# Nanobody replacements at an acidic site on a pyrin domain

An aspartate on a helix of the target is the most distinctive residue of this site: side chains from both CDR1 and CDR2 of the starting binder converge on it. The target is a pyrin domain-containing protein from Cyprininae, possibly just one domain of it, and the binder is a 118-residue nanobody. All structures and outcomes here are computed predictions, not assay results.

Target sequence: MAYVSERLLATLDDLDTGELKRFKWLLKNHKNISAAALEKADTPDTVDLLMKRFGPEEAEKITVDILRKMNHNYLAKELENKQKQGNSFK

Starting nanobody: QVQLQESGGGLVQPGGSLRLSCIASGRTSILHSMGWFRQVPGKERTFVSGIRLGEGVIYYVNSVKGRFTISRDRAKNTVYLQMNSLKPEDTAVYYCAAPEKLKLDWYWGQGTQVTVSS

Folding the sequences together gives this model.
Amino acid sequence: MAYVSERLLATLDDLDTGELKRFKWLLKNHKNISAAALEKADTPDTVDLLMKRFGPEEAEKITVDILRKMNHNYLAKELENKQKQGNSFK
Amino acid sequence: QVQLQESGGGLVQPGGSLRLSCIASGRTSILHSMGWFRQVPGKERTFVSGIRLGEGVIYYVNSVKGRFTISRDRAKNTVYLQMNSLKPEDTAVYYCAAPEKLKLDWYWGQGTQVTVSS
Repeated sequence: MAYVSERLLATLDDLDTGELKRFKWLLKNHKNISAAALEKADTPDTVDLLMKRFGPEEAEKITVDILRKMNHNYLAKELENKQKQGNSFK
Repeated sequence: QVQLQESGGGLVQPGGSLRLSCIASGRTSILHSMGWFRQVPGKERTFVSGIRLGEGVIYYVNSVKGRFTISRDRAKNTVYLQMNSLKPEDTAVYYCAAPEKLKLDWYWGQGTQVTVSS
């Protein structure tokens, strides 16, 4: 079992420092995130910002989208797969 | 593939200190980081602190910065959480946790109770 915040944390934790910087750069194009707050954010701060601004479902969608824009398609697919596993209960 | 075992929880007065330990065993080379979450009954467990096992980057949630210190002993595959200036709000079950590299799977310990009460 993994909550959305845990899935996002594990996902972003697989990015190196340069990749996280690029992720945050792409993320600032989304409304409702302060560029200043995002620039200072380490990995768990970034997860918190995503969760607070967009809620869990949209935060995952945005994360997948950005990872694909970064050509990080393996992580994007893994996050989508884990979301399906976590949401298999109806 | 990986087992995590916590120790060091207990009952302490406000302002006191505790040190948690987490030993990792098994195929520990597949772990990206190790860290701590905590859970109050009826709520989601939340991130407390973590350390990336490669480069040693350390993270804390804001509510524990300056009070908690994470460290590791590479030779023992052990991570520690030194908890100082404890508050009643820190009362929770503390879980050692570690995500697997690139698989997004988490390994979890059994949890250790920390109670801060007069």

Numbering is sequential along each chain, with no antibody scheme applied. The aspartate is target Asp13, which shares its helical face with Glu6, Leu9, Ala10 and Asp14. The nanobody also reaches target Asp42, Thr43 and Pro44 with CDR2, and Glu78, Leu79 and Lys82 with CDR3.

Every replacement is in the nanobody. Each design is built on and compared with the reference, the best design up to that point, beginning with the starting sequence.

## Lysine in place of Arg52, glycine in place of Leu102

For the Lys52/Gly102 variant, the predicted strength of binding grows. In CDR2, lysine keeps arginine's hydrogen bonds to the backbone of target Asp13 and Leu15, but rests against Asp13 instead of forming a salt bridge. In CDR3, glycine gives up leucine's packing on target Asp14 and keeps the backbone hydrogen bond to it. These contacts do not explain the gain. Both replacements enter the reference.

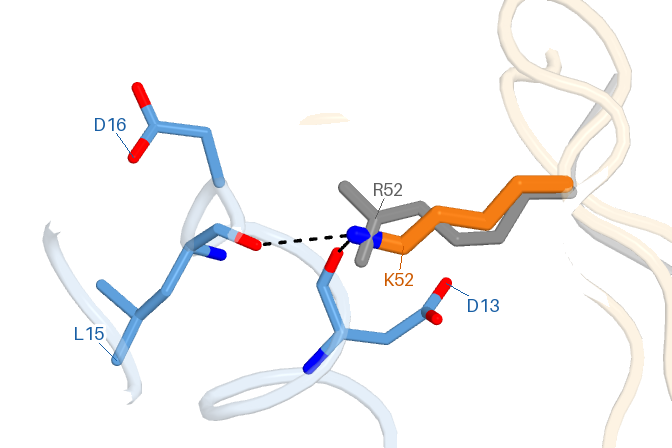
Lysine in place of Arg52 near target Asp13, Leu15 and Asp16, with old side chains gray, new ones orange and target residues blue in all close-ups. Here and below, any dashes link polar atoms that lie close in one sampled model; a bond that most other predictions lack is treated as absent in the text.

## Phenylalanine in place of Lys101, threonine in place of Trp106

Against the reference, Phe101 with Thr106 likely loses heavily on predicted binding. No reliable pose emerges for this CDR3 pair. Lys101 only grazes target Asp14, whereas Trp106 covers target Glu6, Leu9 and Ala10 and hydrogen-bonds to the Glu6 backbone. Threonine is too small to span that surface, making it the likelier cause.

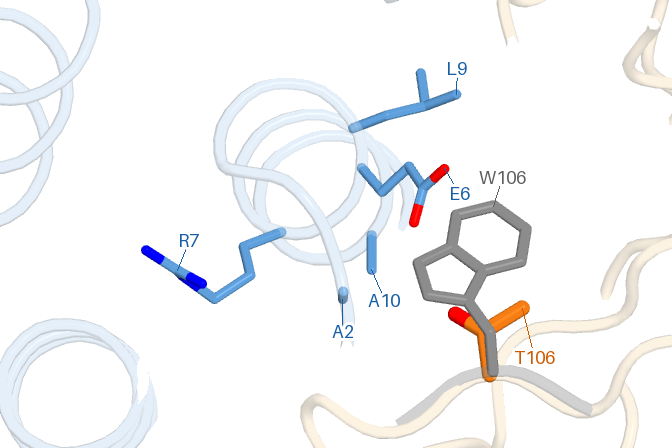
Threonine in place of Trp106, laid onto the earlier pose near target Glu6, Leu9 and Ala10.

## Proline in place of Ser33, serine in place of Tyr59

The design with Pro33 and Ser59 is computed to be worse. In CDR1, proline touches target Asp13 but cannot donate serine's hydrogen bond, and binder His32 loses its packing there. In CDR2, Tyr59 lies across target Asp42, Thr43 and Pro44, hydrogen-bonding to Thr43. Serine bonds to Asp42 and touches Pro44, probably a poor exchange for a whole ring.

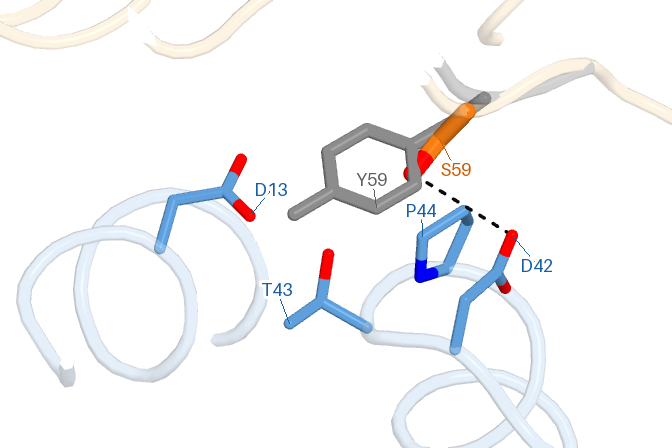
Serine in place of Tyr59, with target Asp42, Thr43 and Pro44.

## Tyrosine in place of Ser33, isoleucine in place of Gly102

For the Tyr33/Ile102 variant, predicted binding strength shrinks sharply. Tyr33 packs on target Asp13 without serine's hydrogen bond, and binder His32 and Lys52 stop packing there, which suggests crowding. Ile102 keeps the backbone bond to target Asp14 and reaches Tyr74, while binder Leu104 trades target Thr11 for Leu75.

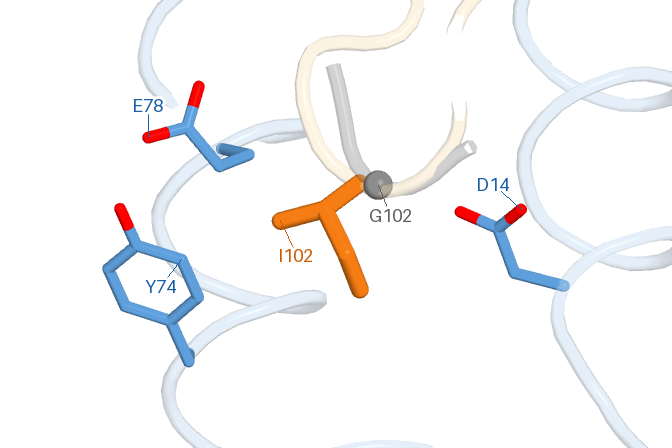
Isoleucine in place of Gly102, with target Asp14, Tyr74 and Glu78.

## Threonine in place of Gly102, valine in place of Leu104

Thr102 with Val104 likely loses to the reference by a wide margin in modelled binding. The complex cannot be placed with confidence. Leu104 of CDR3 fits between two target helices, touching Ala10 and Thr11 on one and Glu78, Leu79 and Lys82 on the other. Valine may be too short to bridge them, though threonine could also disturb the loop.

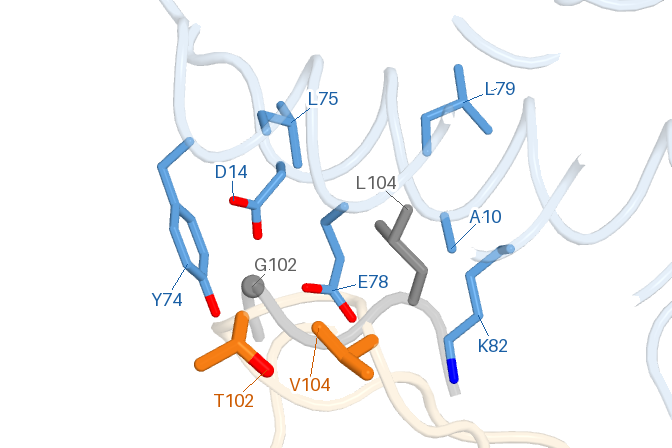
Valine in place of Leu104 and threonine in place of Gly102, laid onto the earlier pose near target Ala10, Asp14 and Leu79.

## Lysine in place of His32, asparagine in place of Lys52

The prediction for Lys32 with Asn52 is worse than for the reference. In CDR1, lysine extends histidine's contact from target Asp13 to Asp14, without a salt bridge. Asn52 hardly reaches Asp13, and the bonds to the target backbone at Asp13 and Leu15 disappear. Those carbonyls seem to need a longer donor.

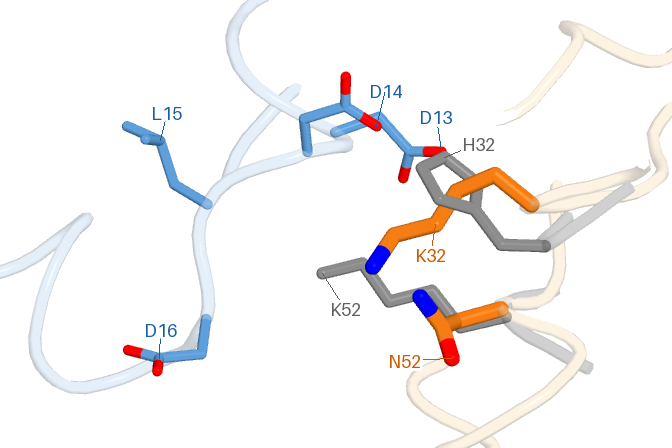
Lysine in place of His32 and asparagine in place of Lys52, with target Asp13, Asp14 and Leu15.

## Threonine in place of Lys103, tyrosine in place of Trp106

For the Thr103/Tyr106 variant, expected binding strength falls steeply. No dependable pose is found. Lys103 in CDR3 merely brushes target Tyr74, so suspicion falls on position 106. Tyrosine is aromatic, but may not reproduce the indole's coverage of target Leu9 and Ala10 or its bond to the Glu6 backbone.

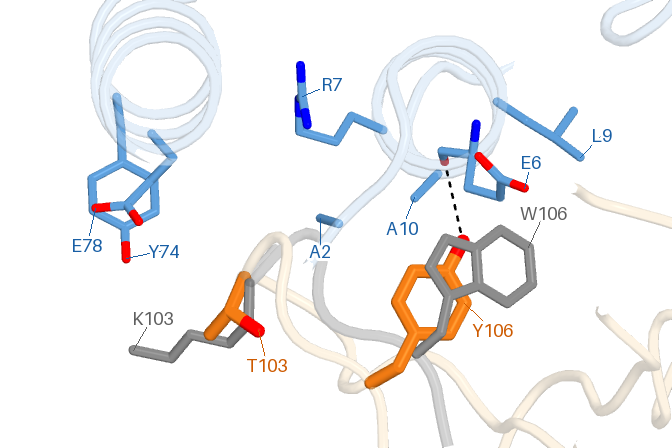
Tyrosine in place of Trp106 and threonine in place of Lys103, with target Glu6, Leu9, Ala10 and Tyr74.

## Arginine in place of Lys52, tyrosine in place of Trp106

Against the reference, Arg52 with Tyr106 likely loses badly on predicted binding. The pose is again uncertain. Arginine binds target Asp13 and Leu15 in the starting model, so it can fit this site. Losing tryptophan's contacts along the target helix is the more plausible explanation.

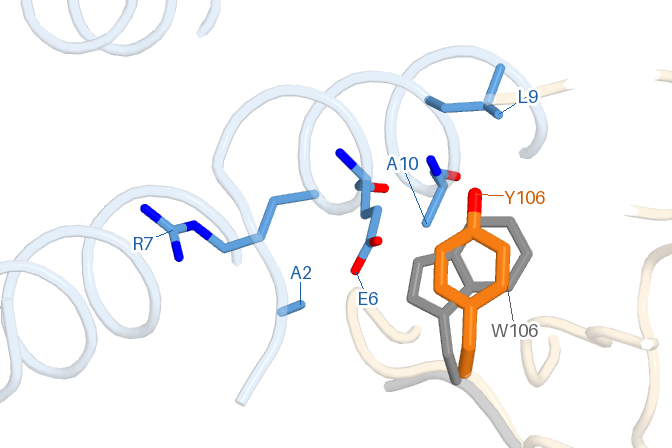
Tyrosine in place of Trp106, laid onto the earlier pose near target Glu6, Leu9 and Ala10.

## Aspartate in place of Tyr59, alanine in place of Gly102

The design with Asp59 and Ala102 is computed to be far worse. Ala102 preserves the backbone bond to target Asp14. Asp59 still touches target Asp42 and Pro44, but loses Thr43 and brings a negative charge close to Asp13 and Asp42. Repulsion probably compounds the loss of the ring.

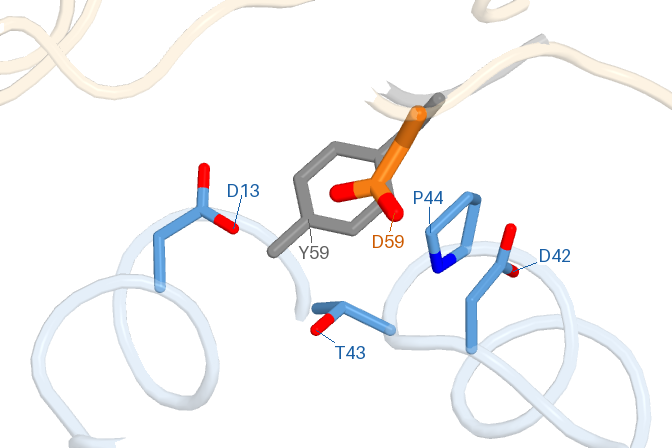
Aspartate in place of Tyr59, with target Asp13, Asp42, Thr43 and Pro44.

## Methionine in place of Leu104, isoleucine in place of Asp105

For the Met104/Ile105 variant, modelled binding strength shrinks greatly. Methionine keeps most of leucine's contacts but misses target Ala10. Next to it in CDR3, isoleucine cannot form aspartate's salt bridge with target Lys82 and scarcely meets that residue. Binder Trp106 also lifts off target Leu9, suggesting a poorer fit for the loop as a whole.

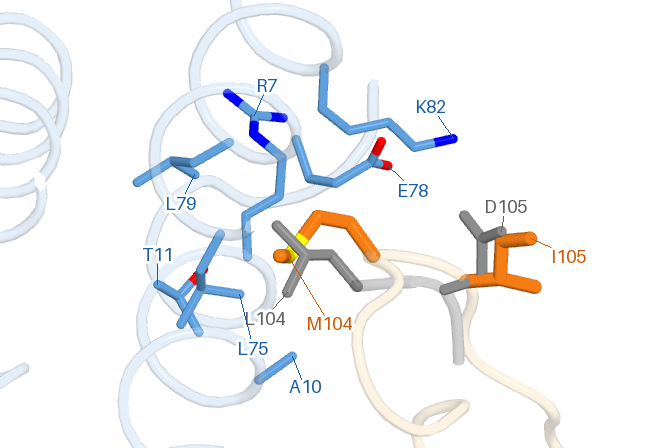
Methionine in place of Leu104 and isoleucine in place of Asp105, with target Ala10, Leu79 and Lys82.

## Arginine in place of Lys52, threonine in place of Lys101

Arg52 with Thr101 likely loses by a large margin on predicted binding. No trustworthy pose results, and the earlier contacts do not say why: arginine can reach the target backbone at Asp13 and Leu15, and Lys101 only skims target Asp14. The lysine's charge might help near this acidic surface.

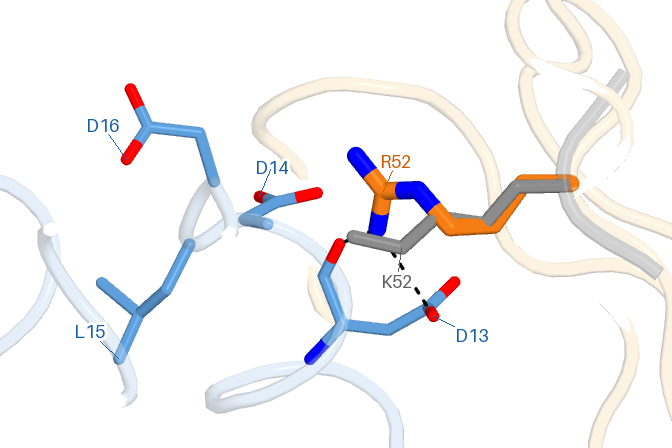
Arginine in place of Lys52, with target Asp13, Asp14, Leu15 and Asp16.

## Asparagine in place of Tyr59, glutamine in place of Trp106

The computed outcome for Asn59 with Gln106 is much worse. The model settles on no clear pose. Two aromatic contacts go at once, one over target Asp42 to Pro44 and one over Glu6, Leu9 and Ala10. Amides can hydrogen-bond, but presumably offer too little surface to replace the rings.

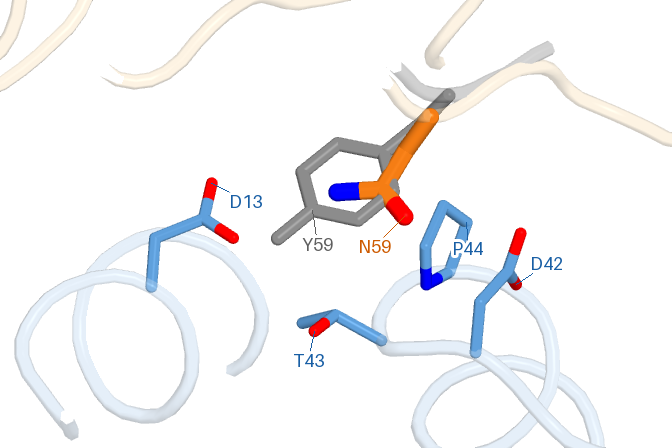
Asparagine in place of Tyr59, with target Asp42, Thr43 and Pro44.

## Lysine in place of Ser33, glutamate in place of Lys103

For the Lys33/Glu103 variant, predicted binding strength drops a long way. Its placement is unresolved. Lysine suits target Asp13 in charge, but may not fit where serine makes its short hydrogen bond. Glu103 reverses a charge at the edge of an acidic site, near target Tyr74. Either could be responsible.

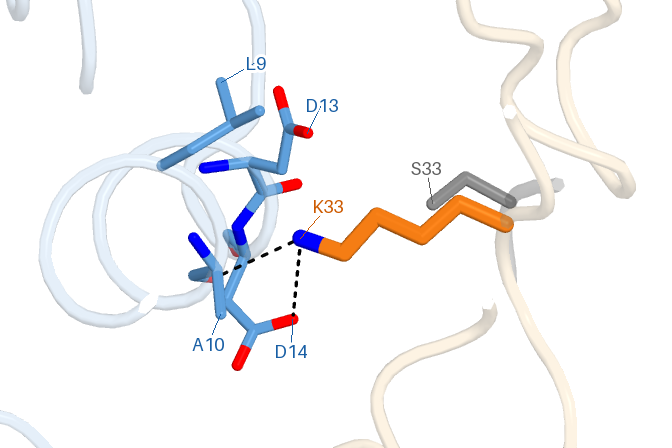
Lysine in place of Ser33, with target Leu9, Ala10, Asp13 and Asp14.

## Tryptophan in place of Tyr59, aspartate in place of Gly102

Against the reference, Trp59 with Asp102 likely loses on modelled binding. Tryptophan covers the same target residues as tyrosine and adds Asp13, but lacks the hydrogen bond to Thr43. Asp102 keeps the backbone bond to target Asp14 and touches Tyr74, while placing its carboxylate near that of Asp14. The missing bond and the like charges may outweigh the extra packing.

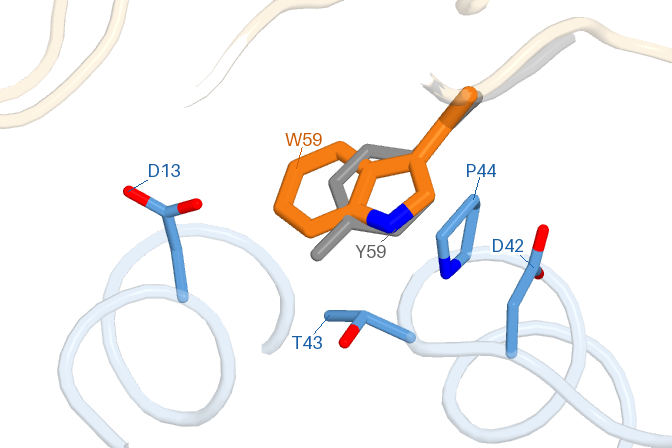
Tryptophan in place of Tyr59, with target Asp13, Asp42, Thr43 and Pro44.

## Asparagine in place of Lys52, arginine in place of Gly102

The design with Asn52 and Arg102 is predicted to be far worse. Asparagine again falls short of the target backbone at Asp13 and Leu15. Arg102 packs on target Tyr74, and its backbone hydrogen bond moves there from Asp14. Two neighbouring attachment points are thus lost together, which could explain the size of the drop.

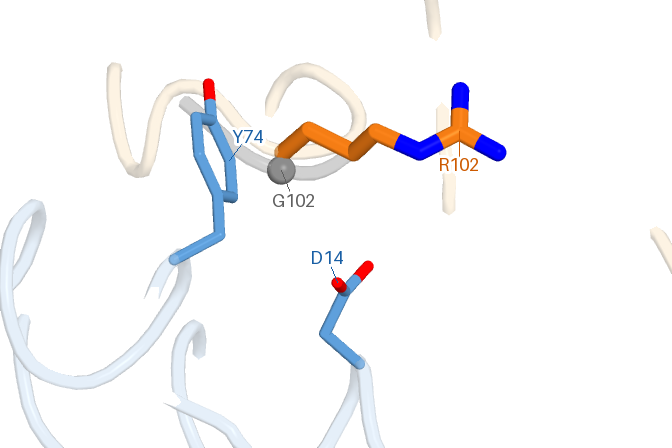
Arginine in place of Gly102, with target Asp14 and Tyr74.

## Isoleucine in place of Leu104, glycine in place of Asp105

For the Ile104/Gly105 variant, the predicted strength of binding persists at about the same level. Isoleucine still bridges the two target helices, giving up Ala10 and gaining Arg7 and Leu75. Glycine removes the salt bridge to target Lys82, so that bridge appears dispensable, at least alongside Ile104. Neither replacement is carried forward.

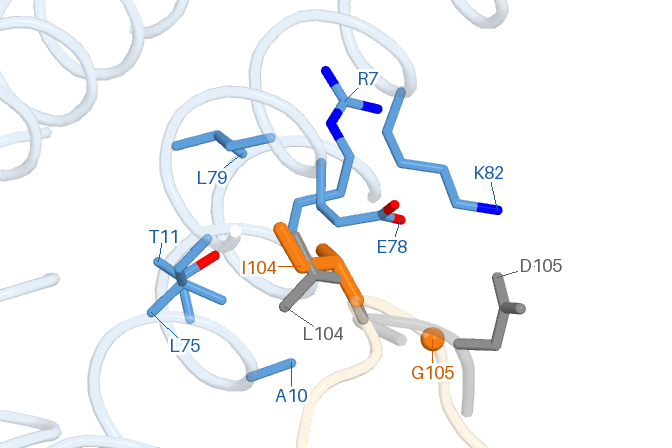
Isoleucine in place of Leu104 and glycine in place of Asp105, with target Arg7, Leu75, Leu79 and Lys82.

## Threonine in place of Ser33, lysine in place of Gly102

Thr33 with Lys102 likely ties with the reference on predicted binding. Threonine retains a hydroxyl and the hydrogen bond to target Asp13, adding some packing. Lysine keeps the backbone bond to target Asp14 and lies against Tyr74, so position 102 can evidently hold a long side chain. The reference is unchanged.

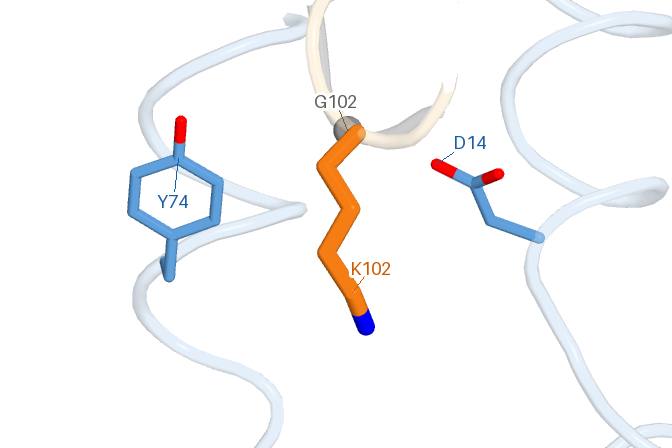
Lysine in place of Gly102, with target Asp14 and Tyr74.

## Threonine in place of Ile58, arginine in place of Pro99

The design with Thr58 and Arg99 is computed to be better. Position 58 in CDR2 has no steady target contact before or after. In CDR3, Pro99 barely meets target Ala10 and Asp13, whereas arginine packs on both, hydrogen-bonds to the Ala10 backbone and forms salt bridges with Asp13 and Asp14. Binder Lys101 also gains a bond to the Asp14 backbone. Arginine probably drives the gain, although it is not tested alone. Both replacements join the reference.

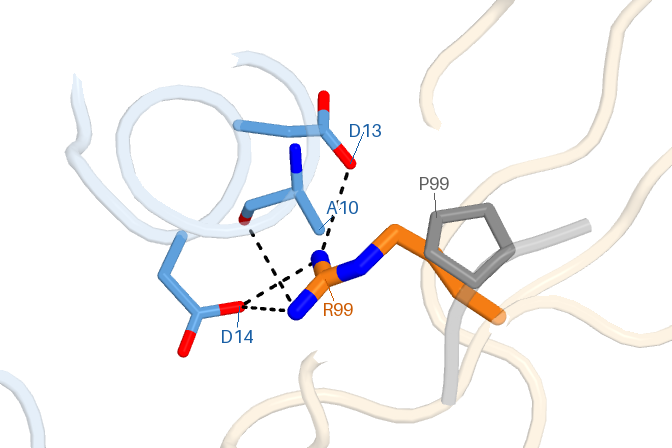
Arginine in place of Pro99, with target Ala10, Asp13 and Asp14.

## Asparagine in place of Ser33, histidine in place of Tyr59

For the Asn33/His59 variant, predicted binding strength shrinks severely. Asparagine still hydrogen-bonds to target Asp13. Histidine bonds to target Asp42 and touches Pro44, but abandons Thr43. Binder His32 and Lys101 lose their bonds to the target backbone at Asp13 and Asp14, and Arg99 stops packing on Asp13, suggesting that the disturbance spreads across the site.

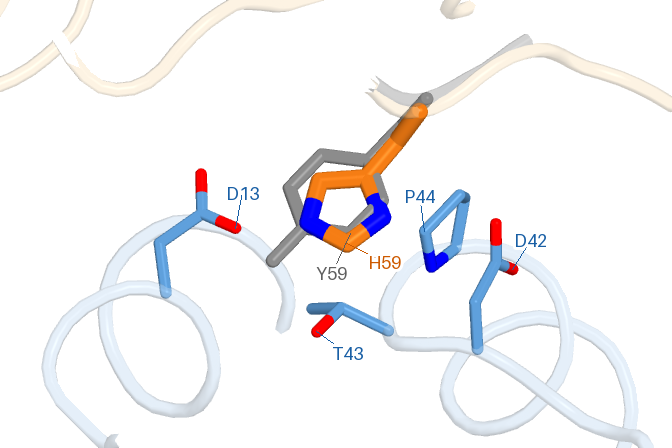
Histidine in place of Tyr59, with target Asp42, Thr43 and Pro44.

## The resulting design and what the target favors

The best design carries Lys52, Thr58, Arg99 and Gly102. It is predicted to bind far better than the starting nanobody, with a confidently modelled interface.

Final nanobody: QVQLQESGGGLVQPGGSLRLSCIASGRTSILHSMGWFRQVPGKERTFVSGIKLGEGVTYYVNSVKGRFTISRDRAKNTVYLQMNSLKPEDTAVYYCAAREKGKLDWYWGQGTQVTVSS

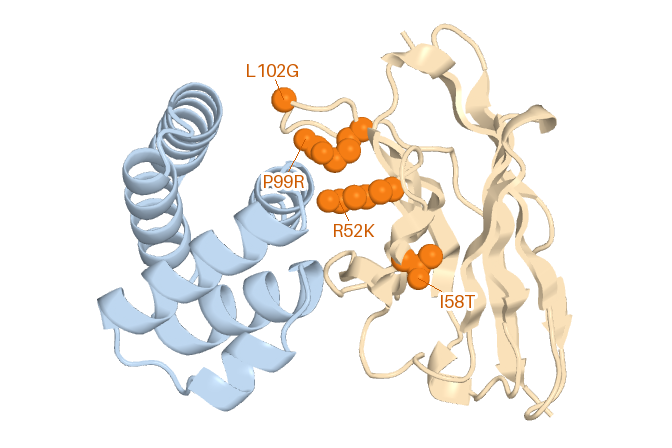
The final complex, target pale blue and binder pale orange, with side chains that differ from the start as orange spheres.

Because the replacements come in pairs, preferences at single positions are inferences. Around target Asp13 and Asp14, the predictions favor positive charge and well-placed hydrogen bonds: arginine at binder position 99 to reach both carboxylates, lysine at 52 for the Asp13 and Leu15 backbone, and serine or threonine at 33. Position 102 contributes a backbone bond to Asp14, with glycine or lysine as the best-supported choices.

On either side, the predictions favor keeping the binder's large packing residues: Trp106 over target Glu6, Leu9 and Ala10, Tyr59 over Asp42 to Pro44 with its bond to Thr43, and leucine or isoleucine at 104 between the helices. The salt bridge from binder Asp105 looks less important. They disfavor acidic side chains near the target's aspartates, a short residue at 52, bulk at 33, and substitutes for Tyr59 or Trp106, even aromatic ones.